Client: The target is a YbjN domain-containing protein from Pseudomonas.

Target sequence: MAGLLEIVFEDVTQEVVLPFLERVVSDAESVVSAECSEDFLVWKNGQMQLDAISVAIEFDEDLSVLVNVQGLRFMGVIVESALIRVVKYQGKFDLDVSFDERDFGLCGVDAVSALFAYSKEVAKEIEFVSCYFGMESASDEATRFFTNDVLGPLK

Starting minibinder: MKKIPFDLPDRIKRRILKDPAFWDATLESVEVYDVDDRRIYELTFDNGRELVIAYPKDEEEEDEQ

Modelled complex:
Amino acid sequence: MAGLLEIVFEDVTQEVVLPFLERVVSDAESVVSAECSEDFLVWKNGQMQLDAISVAIEFDEDLSVLVNVQGLRFMGVIVESALIRVVKYQGKFDLDVSFDERDFGLCGVDAVSALFAYSKEVAKEIEFVSCYFGMESASDEATRFFTNDVLGPLK
Amino acid sequence: MKKIPFDLPDRIKRRILKDPAFWDATLESVEVYDVDDRRIYELTFDNGRELVIAYPKDEEEEDEQ
């Protein structure tokens, strides 16, 4: 069974979470669904509720918000379906985007380079402690295509 | 996420929080063991679901929790 790939931005500040989410969503053809681990109505009438997500982000408890999108573009590379996750844990935020590795493999050999460039454009706009891209669970450095400015070890 | 009565690394707790399958479930048991350079966490929830997570062994990872 093919697995998932994920790009992760660790330990981002709270104020950049919504701008990040809006940016990634704007690069997608459509938003399919959204859900939250706490009782916030983040999806209503077929639409993502940014106001509810904003309230959830400020909530003084651990939580996550998941947003499913279709047709996500990574600087000219399109994956058919992606999951955007906002994870709040002990006052810190991790942001990630995950998708099927088979969809990414169809984009060709330049896809890693495109995503690497995308991460550098994001880094100009938001502060984070680290960014990495790899096979889920990309917390394992051996499964990564890049960490921050360093390519590899996977090609 | 429900309260977790086990002393687990932060990366495990974040992994649980990422998955809707476990949002309404209570963690019942944890088995931890090492295989080569990996530490394996086998989590069993009260809804009958399991989550198996492997991480590289690293003494500093426990300090980051």

Consultant: All structures and binding outcomes here are predicted by computation rather than measured.

Client: What does D10Y/R14F do to the binder's first helix? Both original residues lie against target Y89; D10 hydrogen-bonds to it, and R14 forms a salt bridge with target D94.

Consultant: The variant is predicted to bind worse, so the starting design remains the current lead. Neither new ring can be placed reliably. Losing the polar contacts may be the cause, but the two mutations cannot be separated.

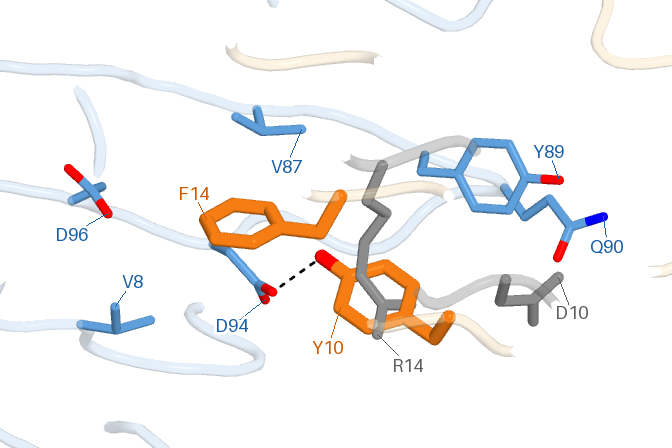
D10Y/R14F near target Y89 and D94, with old side chains gray, new ones orange and target residues blue. Dashes in these pictures mark polar contacts in a single prediction; the text counts only contacts that most of the models share.

Client: And P20K/R38K? Loop residue P20 rests on target E35 and L66, while R38, in the second strand, pairs with target D140.

Consultant: That is predicted to be tolerated, with no clear change, and is not carried forward. K20 keeps both contacts and adds a salt bridge to E35, and K38 still pairs with D140. Either positive side chain seems adequate at 38.

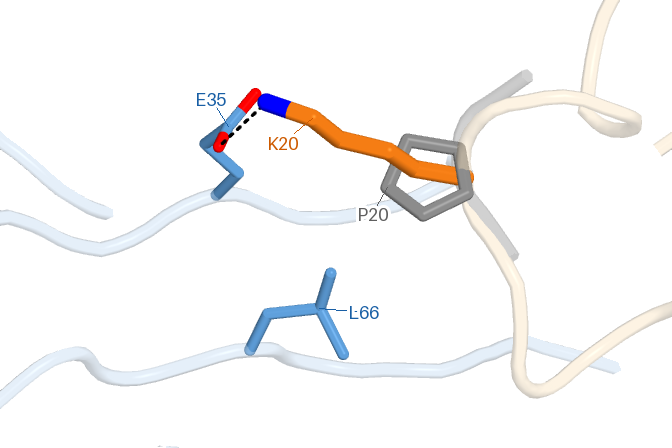
P20K beside target E35 and L66.

Client: What about R11S/R14K/Y55L? R14 engages target Y89 and D94, while R11 in the first helix and Y55 in the third strand only graze target S139.

Consultant: The modelled interface improves, and this becomes the current lead. K14 preserves arginine's contacts, S11 still grazes S139, and L55 has no stable partner. These contacts do not explain the gain.

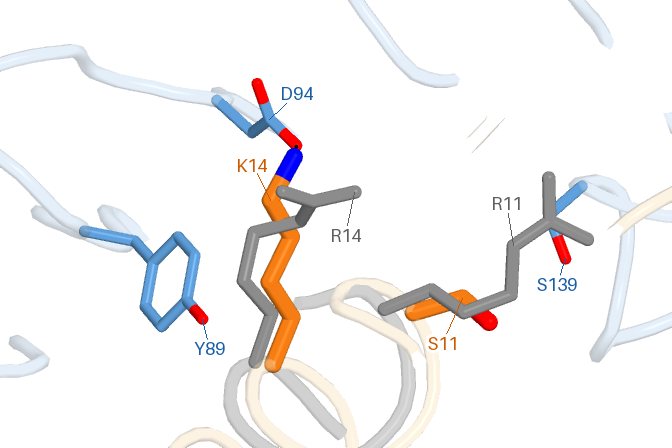
R14K and R11S with target Y89, D94 and S139.

Client: How does M1F/D10N/K14T fare? The backbone of the binder's M1 hydrogen-bonds to target E38, D10 bonds to target Y89, and K14 pairs with target D94.

Consultant: It underperforms in silico. F1 adds a backbone bond to target S37, and N10 and T14 still touch Y89, but the hydrogen bond to Y89 and the salt bridge disappear. Those losses probably outweigh the addition.

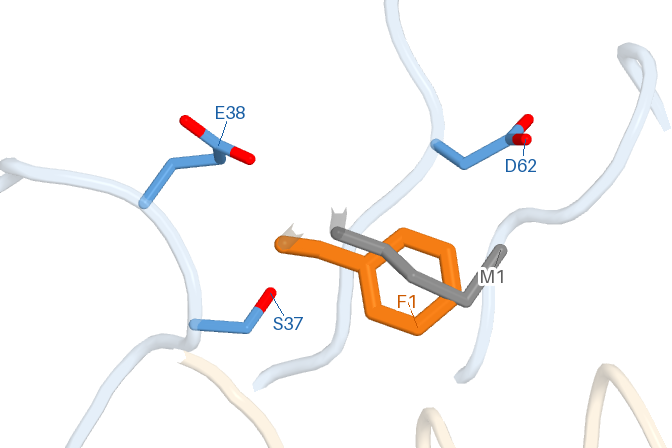
M1F near target S37, E38 and D62.

Client: What happens with F22E/A54S? Neither F22, in a loop, nor A54, in the third strand, consistently touches the target.

Consultant: The result is a predicted loss. The new residues find no partners either, and binder L17 loses contact with target D62 and S64. An indirect effect on the binder's shape is possible.

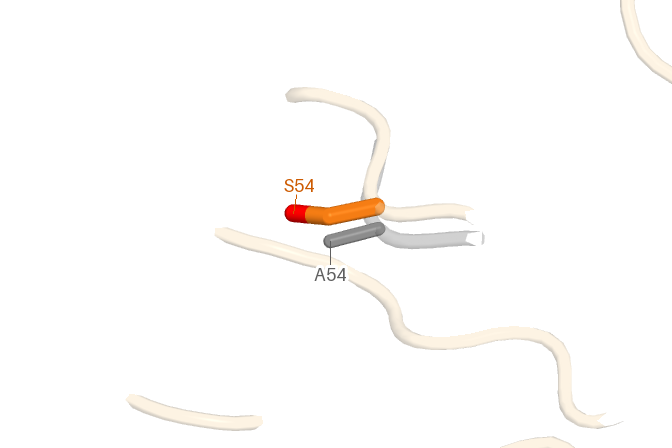
A54S, with no target residue close enough to draw.

Client: And K18R/E59Q? K18, in the first helix, pairs with target E6 and D96 and lies against R85 and V87. E59, in the second helix, has no lasting contact.

Consultant: This is predicted to be advantageous, and both mutations join the current lead. R18 keeps both salt bridges and adds target E136, though it remains near the positive R85. Q59 brushes target S139, and binder R15 gains a hydrogen bond to target S137. Arginine's broad charged group plausibly spans the acidic cluster better, but Q59 may contribute.

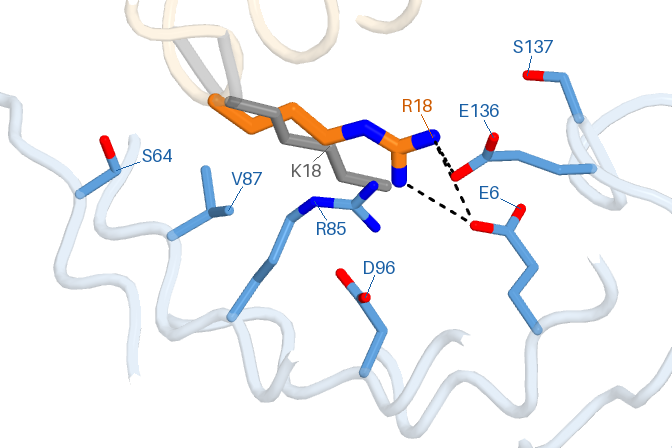
K18R among target E6, R85, D96 and E136.

Client: What of A21H/F22E, at two loop positions without regular target contacts?

Consultant: The modelled interface deteriorates. Neither replacement engages the target, so the contacts offer no explanation. F22E has now appeared in two losses, suggesting that phenylalanine supports the loop or that extra negative charge suits this acidic target poorly.

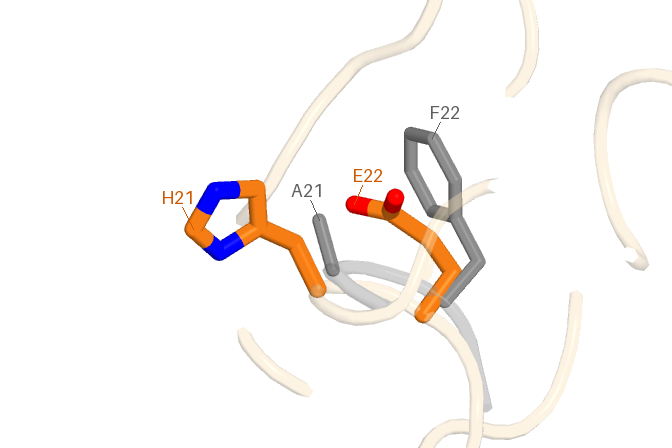
A21H/F22E, with no target residue near enough to show.

Client: How about L17I/F22E? F22 has no partner, while L17, in the first helix, nestles among target D62, L63, V87 and Y89 and bonds to S64 through its backbone.

Consultant: It is predicted to bind worse. I17 reproduces leucine's contacts and E22 makes none, so suspicion falls on F22E again, although it never appears alone.

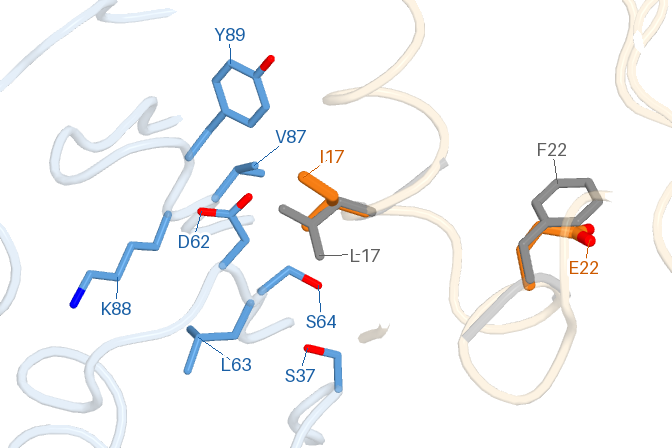
L17I/F22E with target D62, L63, S64, V87 and Y89.

Client: What does D24R/A54S do? Both the loop's D24 and the strand's A54 lack a stable target partner.

Consultant: It outperforms in silico and becomes the current lead. R24 makes no lasting contact, S54 skims target D140, and binder L55 now settles against D140. That packing may help, as may a more positive charge facing an acidic target. Since A54S also appeared in a loss, its own value is unclear.

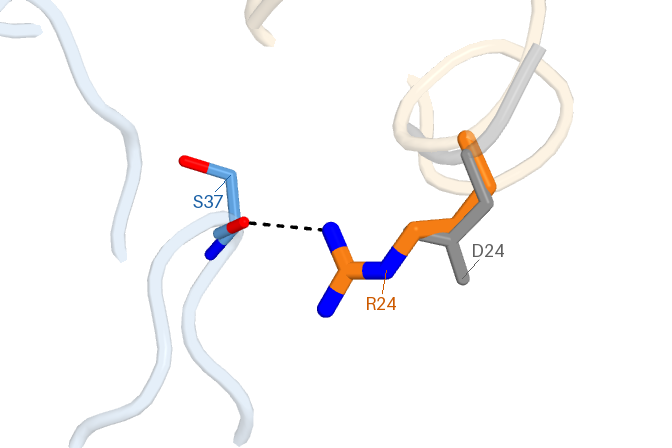
D24R near target S37.

Client: And L17S/P56K? L17 occupies the patch around target L63 and V87, and P56, in the third strand, leans on target D140.

Consultant: The pair is predicted to be damaging. S17 hydrogen-bonds to target S64 but gives up the packing, K56 leaves D140, and binder W23 loses its bond to S64. Serine is probably too small and polar for this patch, though losing proline may also matter.

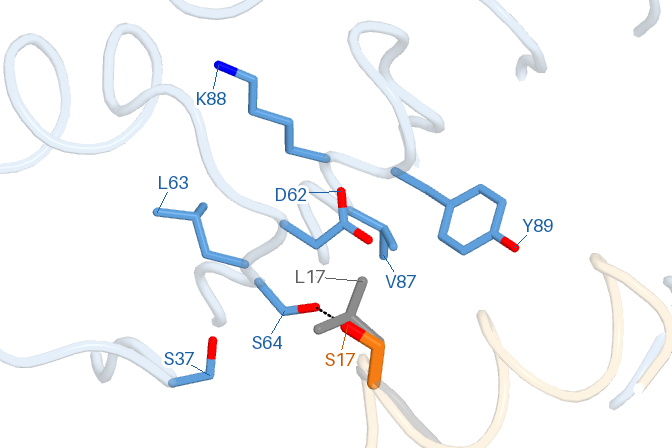
L17S facing target L63, S64, V87 and Y89.

Client: What about W23T/Q59S? Loop residue W23 covers target E35, C36, S37 and L66 and bonds to S64. In the current lead, Q59 hydrogen-bonds to the backbone of target S139 and E141.

Consultant: That brings a large predicted loss. T23 reaches only S37 and L66, S59 has no firm contact, and binder R15 lets go of target S137. The smaller side chains apparently supply neither tryptophan's broad surface nor glutamine's reach.

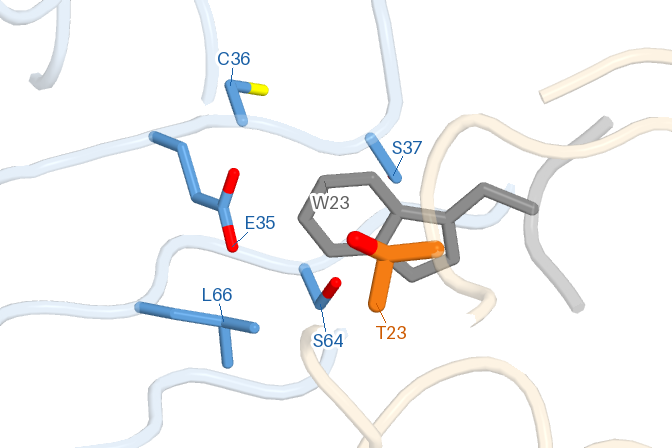
W23T with target E35, C36, S37, S64 and L66.

Client: How does K13R/K14L/R38E compare? Both helix lysines touch target Y89, K14 also pairs with target D94, and R38 pairs with target D140.

Consultant: The modelled interface deteriorates sharply. R13 and L14 still meet Y89, but both salt bridges vanish, as do hydrogen bonds from binder R15 and W23. Removing positive charge opposite two aspartates is the likely cause, and E38 may even be repelled by D140.

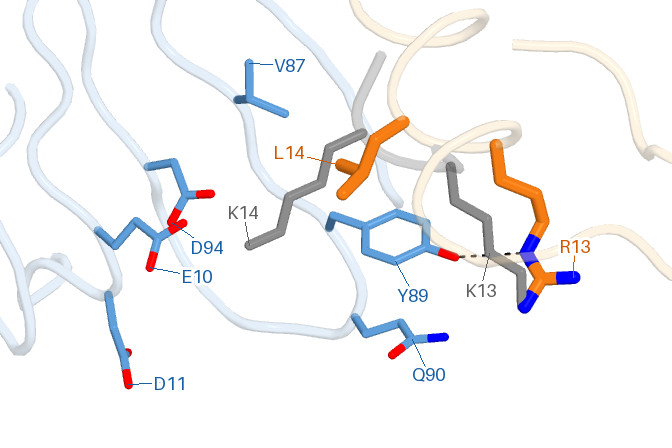
K13R and K14L near target E10, D11, Y89 and D94.

Client: And D10K/R15L, in the first helix? D10 hydrogen-bonds to target Y89, and R15 to target S137.

Consultant: This variant underperforms in silico. K10 touches Y89 without bonding to it, and L15 hardly reaches S137. Binder W23 and Q59 also lose hydrogen bonds. A new salt bridge from binder R24 to target E35 seems insufficient compensation.

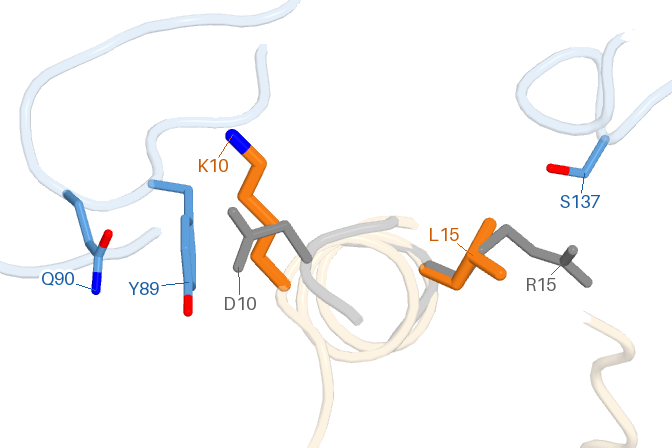
D10K/R15L beside target Y89, Q90 and S137.

Client: What comes of W23F/R38Y/Q59D? W23 spans target E35 to S37 and L66, R38 pairs with target D140, and Q59 holds the neighbouring target backbone.

Consultant: Binding is predicted to be worse. F23 retains the packing but cannot hydrogen-bond to target S64, Y38 only brushes target D140 and A142, and D59 disengages. A ring at 23 appears to preserve coverage better than threonine, so the cost may lie in the polar contacts lost at all three sites.

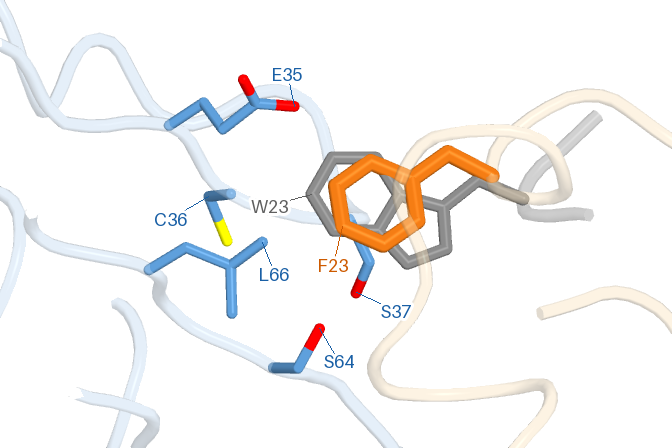
W23F against target E35, C36, S37, S64 and L66.

Client: What about R18H/Q59N? R18 bridges target E6, D96 and E136, while Q59 bonds to the backbone of target S139 and E141.

Consultant: It is predicted to be severely damaging. H18 still lies against target R85 but makes none of the salt bridges, and N59 loses the backbone bonds. Histidine is shorter and mostly neutral, which probably suits the acidic cluster poorly, and asparagine may simply fall short.

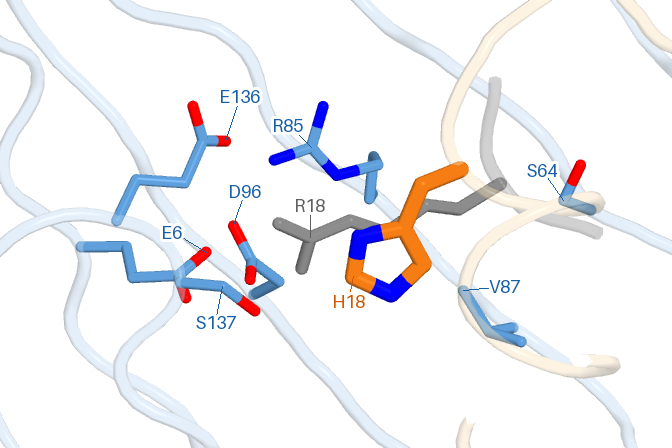
R18H among target E6, R85, D96 and E136.

Client: And L17Q/Q59I? L17 sits against target D62, L63, V87 and Y89, and Q59 bonds to target S139 and E141.

Consultant: The outcome is a predicted loss. Q17 trades packing for hydrogen bonds to the backbone of target L63 and K88, while I59 has no stable contact. This suggests that 17 needs nonpolar bulk and 59 a hydrogen-bonding group, although their effects are mixed here.

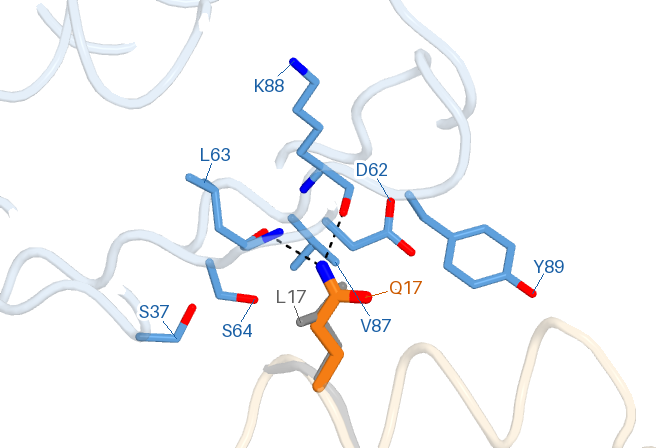
L17Q near target L63, S64, V87 and K88.

Client: How does D10R/L17I fare? D10 touches and hydrogen-bonds to target Y89, and L17 fills the patch around target L63 and V87.

Consultant: It is predicted to bind better and becomes the current lead. R10 stays against Y89 and forms salt bridges with target E10 and D11, which binder K14 now reaches too. I17 keeps leucine's contacts, so the new charge network is the likelier source of the gain, though D10R is not isolated. Lysine at 10 made no such bridges alongside R15L, so positive charge alone may not suffice.

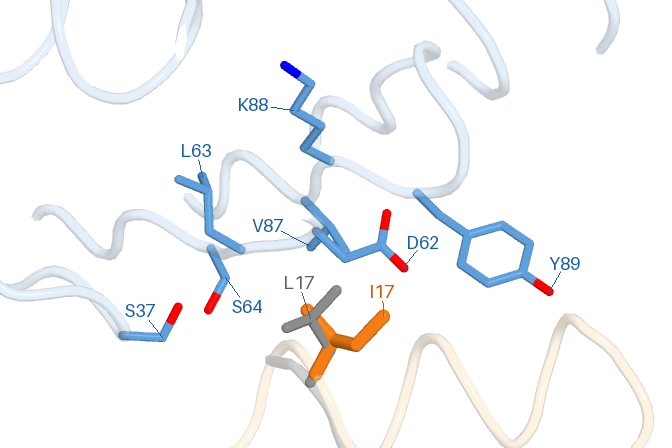
L17I with target D62, L63, S64, V87 and Y89.

Client: Which design is best overall?

Consultant: That one, which is predicted to bind far better than the start. It carries D10R/R11S/K18R in combination with R14K/L17I and D24R/A54S/Y55L/E59Q.

Final sequence: MKKIPFDLPRSIKKRIIRDPAFWRATLESVEVYDVDDRRIYELTFDNGRELVISLPKDQEEEDEQ

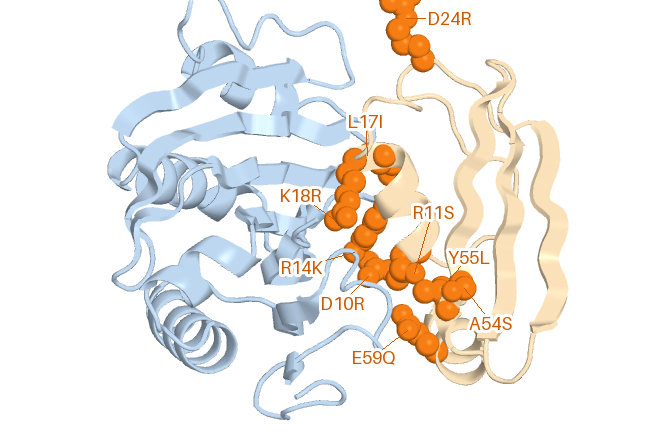
The whole final complex, with the target pale blue, the binder pale orange and side chains that differ from the start as orange spheres.

Client: What does this target want from a binder?

Consultant: The predictions favor long, positive side chains facing its acidic patches. On the binder's first helix, that means arginine at 10 for target E10 and D11, lysine at 14 for those residues and D94, and arginine at 18 for E6, D96 and E136. At binder position 38, arginine or lysine can pair with target D140.

For packing, they favor leucine or isoleucine at 17, against target L63, V87 and Y89, and tryptophan at 23, covering target E35 to S37 and L66 while bonding to S64. Glutamine at 59 reaches the target backbone at S139 and E141, and arginine at 15 rests against target S137.

They disfavor small or polar residues at 17, smaller side chains at 23 and 59, loss of positive charge at 14, 18 or 38, and glutamate in place of F22, even though that position has no lasting target contact. Because every variant combines mutations, each of these preferences remains an inference.